Biochemist: The most distinctive feature of this target is an exposed tryptophan beside the redox-active cysteine pair of a thioredoxin, here from a Chloroflexota bacterium. The binder is a nanobody. These are the starting sequences, with residues numbered sequentially along each chain.
Target, thioredoxin: MAEVEYITKNDFETKVLGSELPVLVDFTAAWCGPCKMVSPLVEELAGDWEGKARVYKMDVDSNPNLPVQYGVMGIPALLLFVKGAVAARVAGFKPKKQLLKTFESHL
Starting nanobody: QVQLQESGGGLVQPGGSLRLSCAASGFTSSIILMRWYRQAPGEEREFVAFIRWDGSETNYADSVKGRFTISRDNGKNTLYLQMNSLKPEDTAVYFCVAGLRDGPFSWGQGTQVTVSS

Predicted structure:
């Protein structure tokens, strides 16, 4: 099980907006209880989607502006970027089956 | 459900001061941190300042450092933003935001600050 890489506002443009693959970003924070339930699911998706999508986390405390620019009004939030635009999103904790249902049609 | 009520906005001349308040109530989970954001007309919302609820850390946007001070009153569950040396570019709707341990961020409805000569 591979840990999901954290990114910052400084590498977002190249790693997310400039990606040739779809990119899932997990907006999270260490103090957030529901985020702890989402993290293992995001790790599973990273493994499942190897070669099909990239998966990153972003800490909203260290990066306070960028999540709000994309309409992230609370955490946890999962946003799928395709060709530099948000293609789908999930707010709050959802089980893996629902995450797959929401995101896989965009991969 | 957490409710956030901002107050203290208004019209002020450049160089003036205002103190914003945000009263928080209705907690079902512990507040971990609180923030101020602002949004000028036609602009994106922008981070202003943050405080951890235990008071251990504060942080400010570069554009407001040295002019704005975030604080809290533990007994009143109230967040404050002291705004000094106000400039026209500080004109915006200011939003209070609470981060809860077991819930989503909660946002207030905002209070208008207008800095105009």
């Amino acid at each position: 099980m591979a840990e999901v890489e954290y990114i910052t506002k400084n590498d977002f443009e190249t790693k997310v907006l400039g990606s040739e693959l779809p990119v899932l970003v997990d907006f999270t924070a260490a103090w957030c209880g529901p985020c702890k339930m989402v993290s293992p699911l995001v790790e599973e998706l990273a493994g499942d989607w190897e070669g099909k999508a990239r998966v990153y986390k972003m800490d909203v405390d260290s990066n306070p502006n960028l999540p709000v620019q994309y309409g992230v009004m609370g955490i946890p939030a999962l946003l799928l970027f395709v060709k530099g635009a948000v293609a789908a999103r999930v707010a709050g904790f959802k089980p893996k089956k629902q995450l797959l249902k929401t995101f896989e049609s965009h991969l | 459900q957490v409710q956030l009520q901002e107050s203290g906005g208004g019209l002020v001349q450049p160089g003036g001061s205002l103190r914003l308040s945000c009263a928080a109530s209705g907690f079902t989970s512990s507040i971990i941190l609180m923030r101020w954001y602002r949004q000028a007309p036609g602009e994106e919302r922008e981070f202003v300042a943050f405080i951890r609820w235990d008071g251990s850390e504060t942080n400010y946007a570069d554009s407001v450092k040295g002019r704005f001070t975030i604080s809290r009153d533990n007994g009143k569950n109230t967040l404050y933003l002291q705004m000094n040396s106000l400039k026209p570019e500080d004109t915006a709707v200011y939003f209070c935001v609470a981060g809860l341990r077991d819930g989503p961020f909660s946002w207030g409805q905002g209070t208008q600050v207008t800095v105009s000569s």
What does the site look like, and how firm is the evidence?

Structural biologist: The tryptophan is W31 of the target. Around it lie G33 and P34, the acidic D61, and a largely greasy surface running through P64, V68, V72, M73 and I75. The structures are models, and the binding effects are calculated estimates that only experiments could confirm. The starting nanobody has no reliable modelled pose, so its contacts can't be described.

Biochemist: Then take P104R first, near the end of the binder's CDR3. What does swapping a rigid proline for a long, charged arginine do?

Structural biologist: The mutation is computed to be favorable, by a large margin, and it becomes the incumbent. R104 only grazes the target's M73, G74 and I75. Those light contacts don't account for so large a gain, and there is no trustworthy earlier pose to compare.

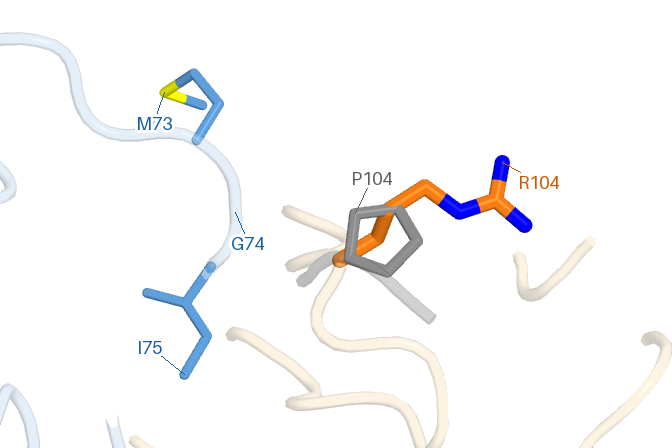
Close-up of P104R, with the old side chain gray, the new one orange and target residues M73, G74 and I75 blue. Here and below, any dashes link polar atoms that lie close in one sampled model; a bond that most other predictions lack is treated as absent in the text.

Biochemist: Next is R101K, also in CDR3. Does it matter which positively charged side chain sits there?

Structural biologist: Hardly: the design is computed to be neutral, and the incumbent stays. R101 lightly touches W31, G33 and P34 of the target, while K101 pairs backbone to backbone with G33. Both side chains are long and positively charged, which probably explains the small difference.

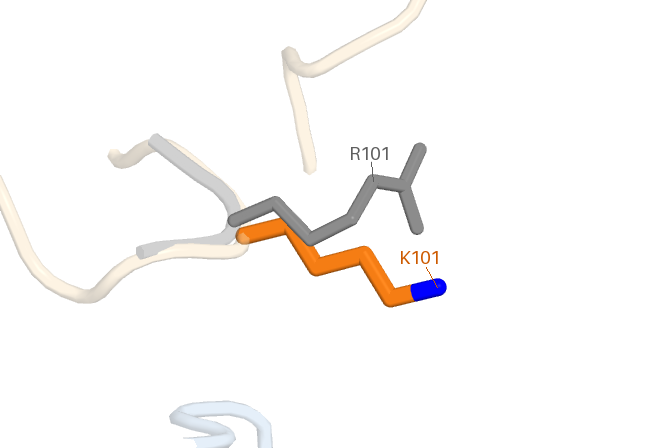
Close-up of R101K; no target residue is close enough to be drawn.

Biochemist: What about I32F in CDR1, which puts an aromatic ring in place of a branched aliphatic side chain?

Structural biologist: That is computed to be strongly unfavorable, so I32 is kept. Both I32 and F32 pack against the target's W31. Elsewhere, though, the binder's R45 loses its packing on V68, and F105 loses I75. The bulkier ring may push the binder out of its best fit.

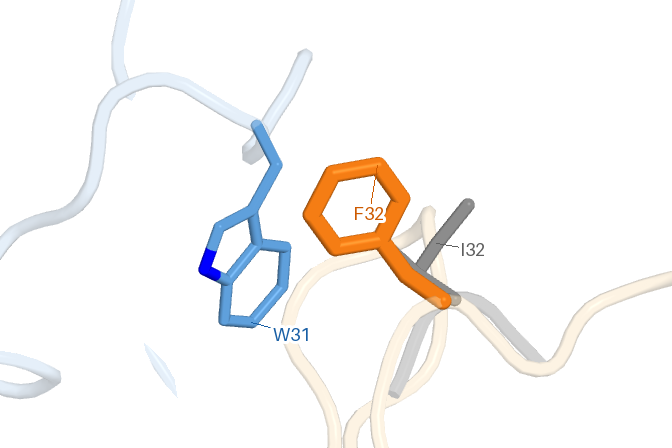
Close-up of I32F, with target residue W31.

Biochemist: Now a pair, F50W/F105L. One position is in CDR2 and the other is late in CDR3. What happens when both change?

Structural biologist: The modelled interface deteriorates badly, to the point that no reliable pose remains, and the pair is dropped. In the incumbent, F50 just brushes D61 of the target. F105 does far more: it packs on W31, M73, G74 and I75 and forms a backbone-to-backbone hydrogen bond with M73. Losing that aromatic ring is a plausible cause, but this design can't separate the two mutations.

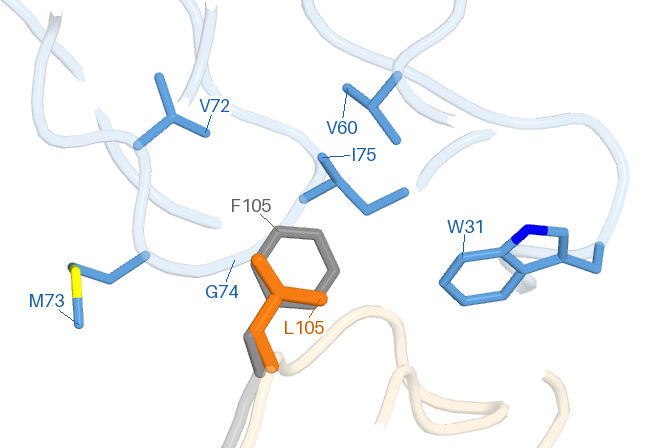
Close-up of F105L, with target residues W31, V60, V72, M73, G74 and I75.

Biochemist: F105V tests the second position alone. Can a small, branched hydrophobic side chain stand in for the phenylalanine?

Structural biologist: Not according to the model. The mutation is computed to be strongly unfavorable, and again the pose can't be trusted, so F105 stays. Valine is greasy too, but it is smaller and has no ring, so it probably can't cover the same patch around M73.

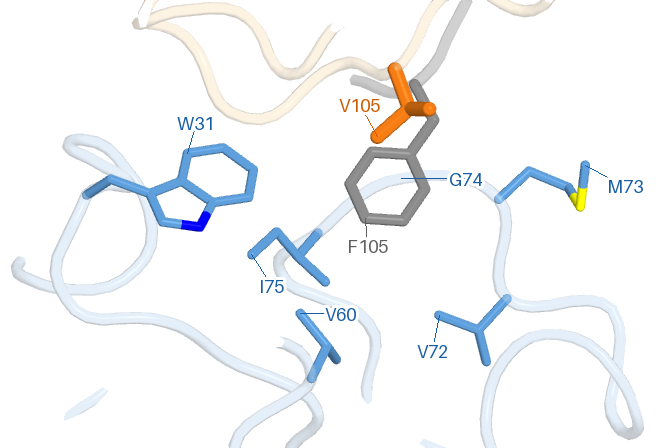
Close-up of F105V, with target residues W31, V60, V72, M73, G74 and I75.

Biochemist: And G103L, two residues earlier in the same loop? Could a hydrophobic side chain find something to hold there?

Structural biologist: It is computed to be highly unfavorable, and the incumbent is unchanged. G103 forms a backbone-to-backbone hydrogen bond with the target's I75. With L103 there is no dependable pose in which to look for that bond. A likely reason is that the loop has no room for a side chain here.

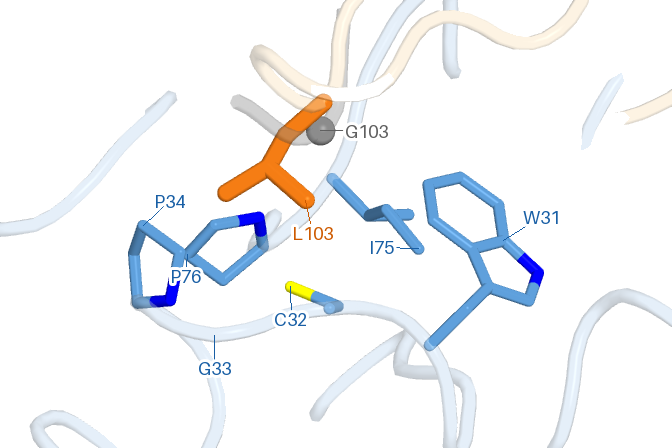
Close-up of G103L, with target residues W31, C32, G33, P34, I75 and P76.

Biochemist: Here is another pair, I32A/F50T. Both trim a hydrophobic side chain, one in CDR1 and one in CDR2. What is the effect?

Structural biologist: The modelled interface improves, and both mutations are carried forward. A32 still packs on W31, while T50 has no lasting contact where F50 had only brushed D61. Little direct contact is lost, then, and two hydrogen bonds appear: the R35 side chain to the backbone of V60, and R101 to G33, backbone to backbone. The smaller side chains may let the binder settle closer, though neither can be credited alone.

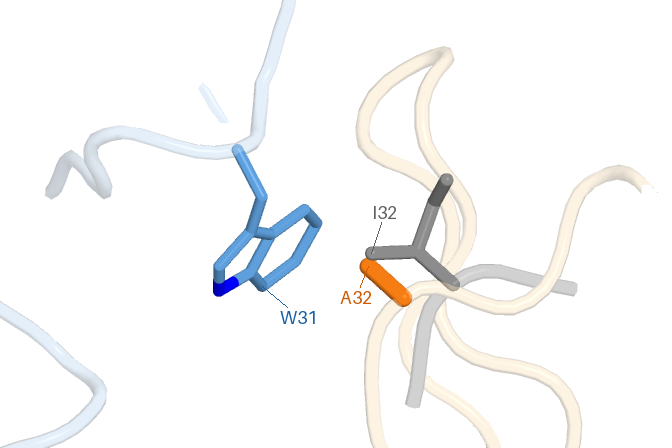
Close-up of I32A, with target residue W31.

Biochemist: R101S returns to that CDR3 arginine, this time removing both the length and the charge. Does the new incumbent tolerate it?

Structural biologist: It does; the change is computed to be roughly neutral, and R101 is retained. The backbone pairing with G33 is present with either residue. That suggests the backbone, more than the side chain, does the work at this position.

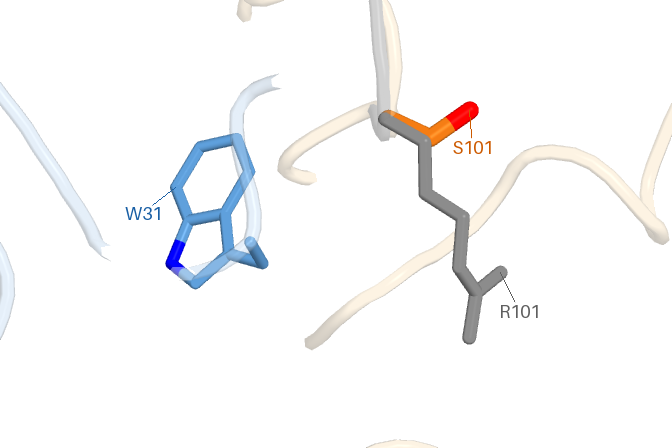
Close-up of R101S, with target residue W31.

Biochemist: What of L33G/R35H, two neighbors in CDR1? One loses its side chain, and the other swaps arginine for histidine.

Structural biologist: Together they are computed to be very unfavorable, and neither is kept. L33 packs on W31, and G33 of the binder has no side chain to do so. R35 has a hydrogen bond to the backbone of V60 and a salt bridge with D61, whereas H35 merely skims D61. Histidine is shorter and less reliably charged, which fits that loss, but the shares of the two mutations remain unknown.

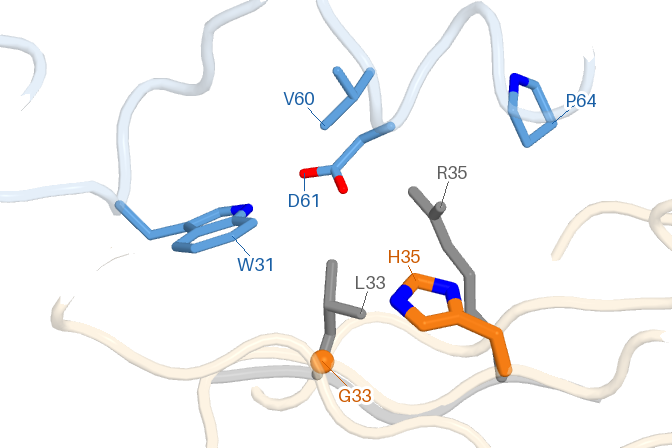
Close-up of L33G and R35H, with target residues W31, V60, D61 and P64.

Biochemist: Consider R52W/L100Y, which adds an aromatic ring in CDR2 and another in CDR3. Do the extra rings help near W31?

Structural biologist: No, the pair is computed to be unfavorable, and the incumbent holds. R52 lightly touches W31 and D61; W52 packs on D61 instead. At position 100, leucine and tyrosine alike just touch W31. F105 also loses its packing on I75. One possible reason is that tryptophan can't offer the acidic D61 a positive charge, though the effects of the two changes are not separated.

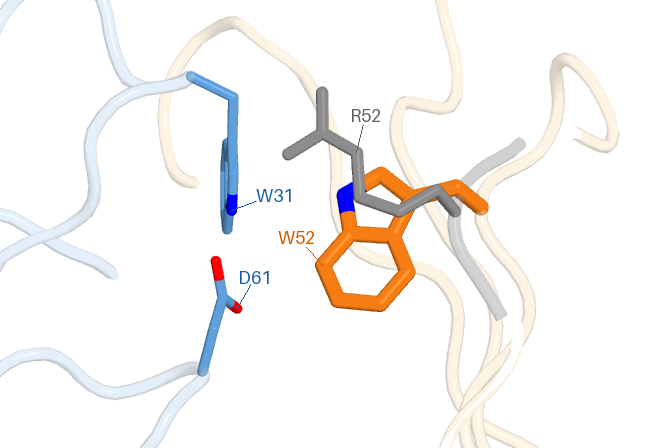
Close-up of R52W, with target residues W31 and D61.

Biochemist: A32F puts the phenylalanine back into CDR1, now against a different background. Is the result any different?

Structural biologist: The modelled interface again deteriorates sharply, so A32 remains. Both residues pack on W31, but with F32 the binder's F105 no longer packs on I75. As before, excess bulk is the likeliest explanation.

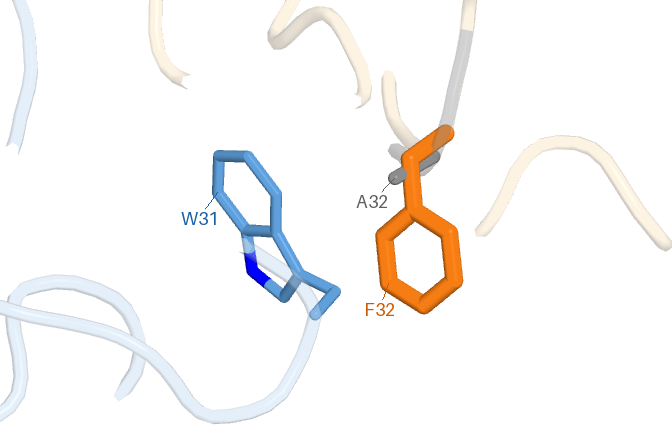
Close-up of A32F, with target residue W31.

Biochemist: Then G99Y, early in CDR3, where a glycine gives way to a large aromatic side chain. What does that do?

Structural biologist: This one is computed to be favorable, and it joins the incumbent. G99 only skims W31, while Y99 packs on it, a natural match between two aromatic side chains. Other contacts shift. R35 trades its salt bridge with D61 for a hydrogen bond to that residue's backbone and also packs on P64. F105 moves off W31 and gains V72.

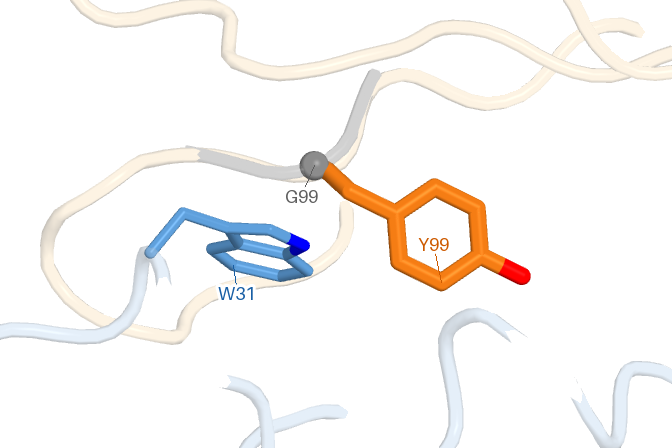
Close-up of G99Y, with target residue W31.

Biochemist: G103N revisits the glycine beside I75, this time with a small polar side chain. Is that easier to accommodate?

Structural biologist: Apparently not: it is computed to be strongly unfavorable, and G103 stays. The backbone hydrogen bond to I75 gives way to glancing contact with G74 and I75. Y99 gains packing on V60, but R45 loses V68 and F105 loses V72. Even a modest side chain seems to disturb the loop.

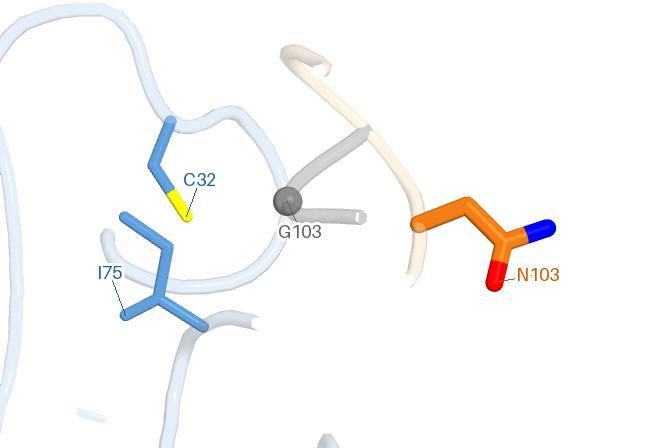
Close-up of G103N, with target residues C32 and I75.

Biochemist: How does Y99L/G103Q fare, with the new tyrosine exchanged for leucine and the glycine for glutamine?

Structural biologist: The modelled interface is much worse, and the pair is rejected. L99 still packs on W31, but Q103 makes no lasting contact, the hydrogen bond to I75 is gone, and F105 loses V72. The missing bond is a reasonable suspect, yet the cost of Y99L alone can't be read from this design.

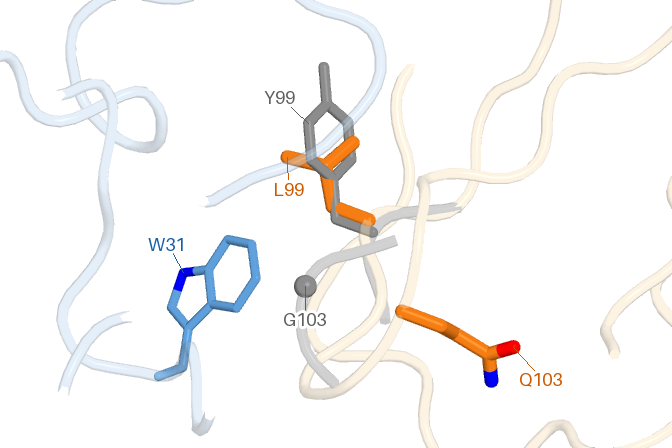
Close-up of Y99L and G103Q, with the old binder laid onto the new pose and target residue W31.

Biochemist: R101A/G103K, then. Does a positive charge at 103 work alongside a minimal side chain at 101?

Structural biologist: The combination is computed to be severely unfavorable, and the incumbent survives. Both backbone hydrogen bonds disappear, R101's with G33 and G103's with I75. A101 and K103 touch the target only lightly. Y99 gains V60 and D102 gains P34, but L33 loses W31 and F105 loses V72. The two lost bonds probably outweigh the new packing.

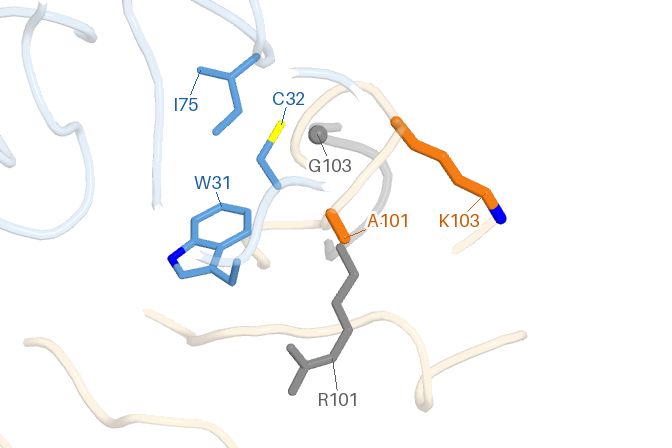
Close-up of R101A and G103K, with target residues W31, C32 and I75.

Biochemist: And L100V/G103N? Can a slimmer neighbor make asparagine acceptable?

Structural biologist: It can't, by this estimate: the design is computed to be far worse, and the incumbent stands. V100 touches W31 as lightly as L100 does, and N103 again lacks the backbone bond to I75. Y99 gains V60, while R101 and F105 gain W31, but F105 gives up V72. Since G103N alone is already strongly unfavorable, it may well dominate here.

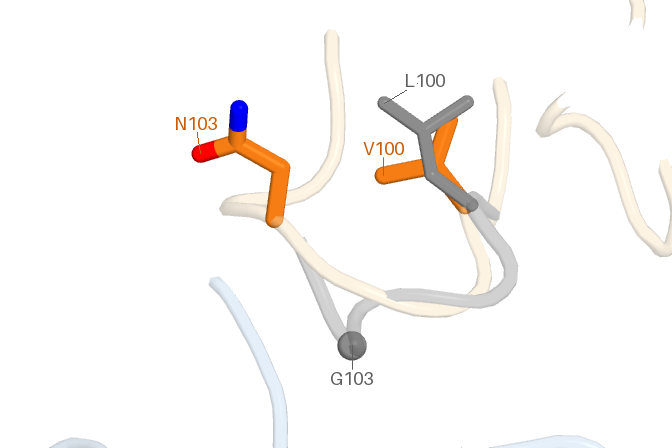
Close-up of L100V and G103N, with the old binder laid onto the new pose; no target residue is close enough to be drawn.

Biochemist: Which design is the overall best, then?

Structural biologist: The one carrying P104R, I32A, F50T and G99Y. It is computed to be far better than the start, and its modelled pose is confident.
Best design: QVQLQESGGGLVQPGGSLRLSCAASGFTSSIALMRWYRQAPGEEREFVATIRWDGSETNYADSVKGRFTISRDNGKNTLYLQMNSLKPEDTAVYFCVAYLRDGRFSWGQGTQVTVSS

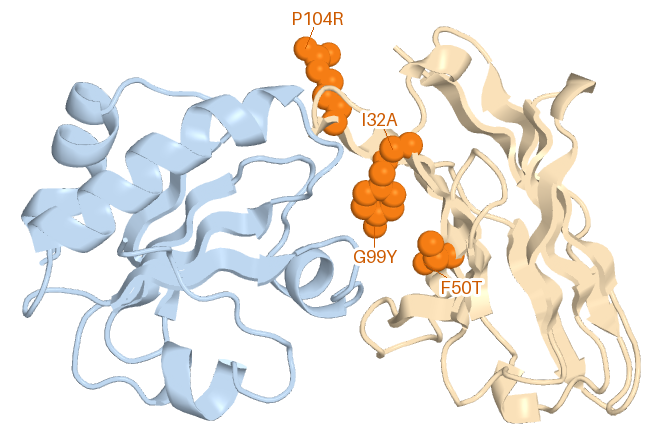
The whole final complex, with the target pale blue, the binder pale orange and the side chains that differ from the start shown as orange spheres.

Biochemist: What does this target want from a binder?

Structural biologist: The predictions favor covering W31 with A32, L33 and Y99. Position 32 should stay small, since phenylalanine fails there twice. An aromatic side chain at 99 is favored over glycine, while leucine there is tested only alongside a change at 103.

Position 105 carries the greasy patch from V72 to I75 and calls for phenylalanine; valine alone fails, and leucine fails as part of a pair. Framework residues Y37, R45, F47 and W107 extend the packing over P64, V68 and M73, though none of them is varied.

Near D61, the model favors arginine at 35 and 52. R52 forms a salt bridge with D61, and R35 bonds to the backbones of V60 and D61. Their replacements fail only in pairs, so that advice is less certain.

Position 103 should remain glycine, keeping its backbone bond to I75: leucine and asparagine each fail alone, and glutamine and lysine fail in pairs. Position 101 is more forgiving, since lysine and serine both preserve the backbone bond to G33. Arginine at 104 is favored over proline, for reasons the contacts leave open. Above all, avoid bulk at 32, any side chain at 103 and the loss of the ring at 105.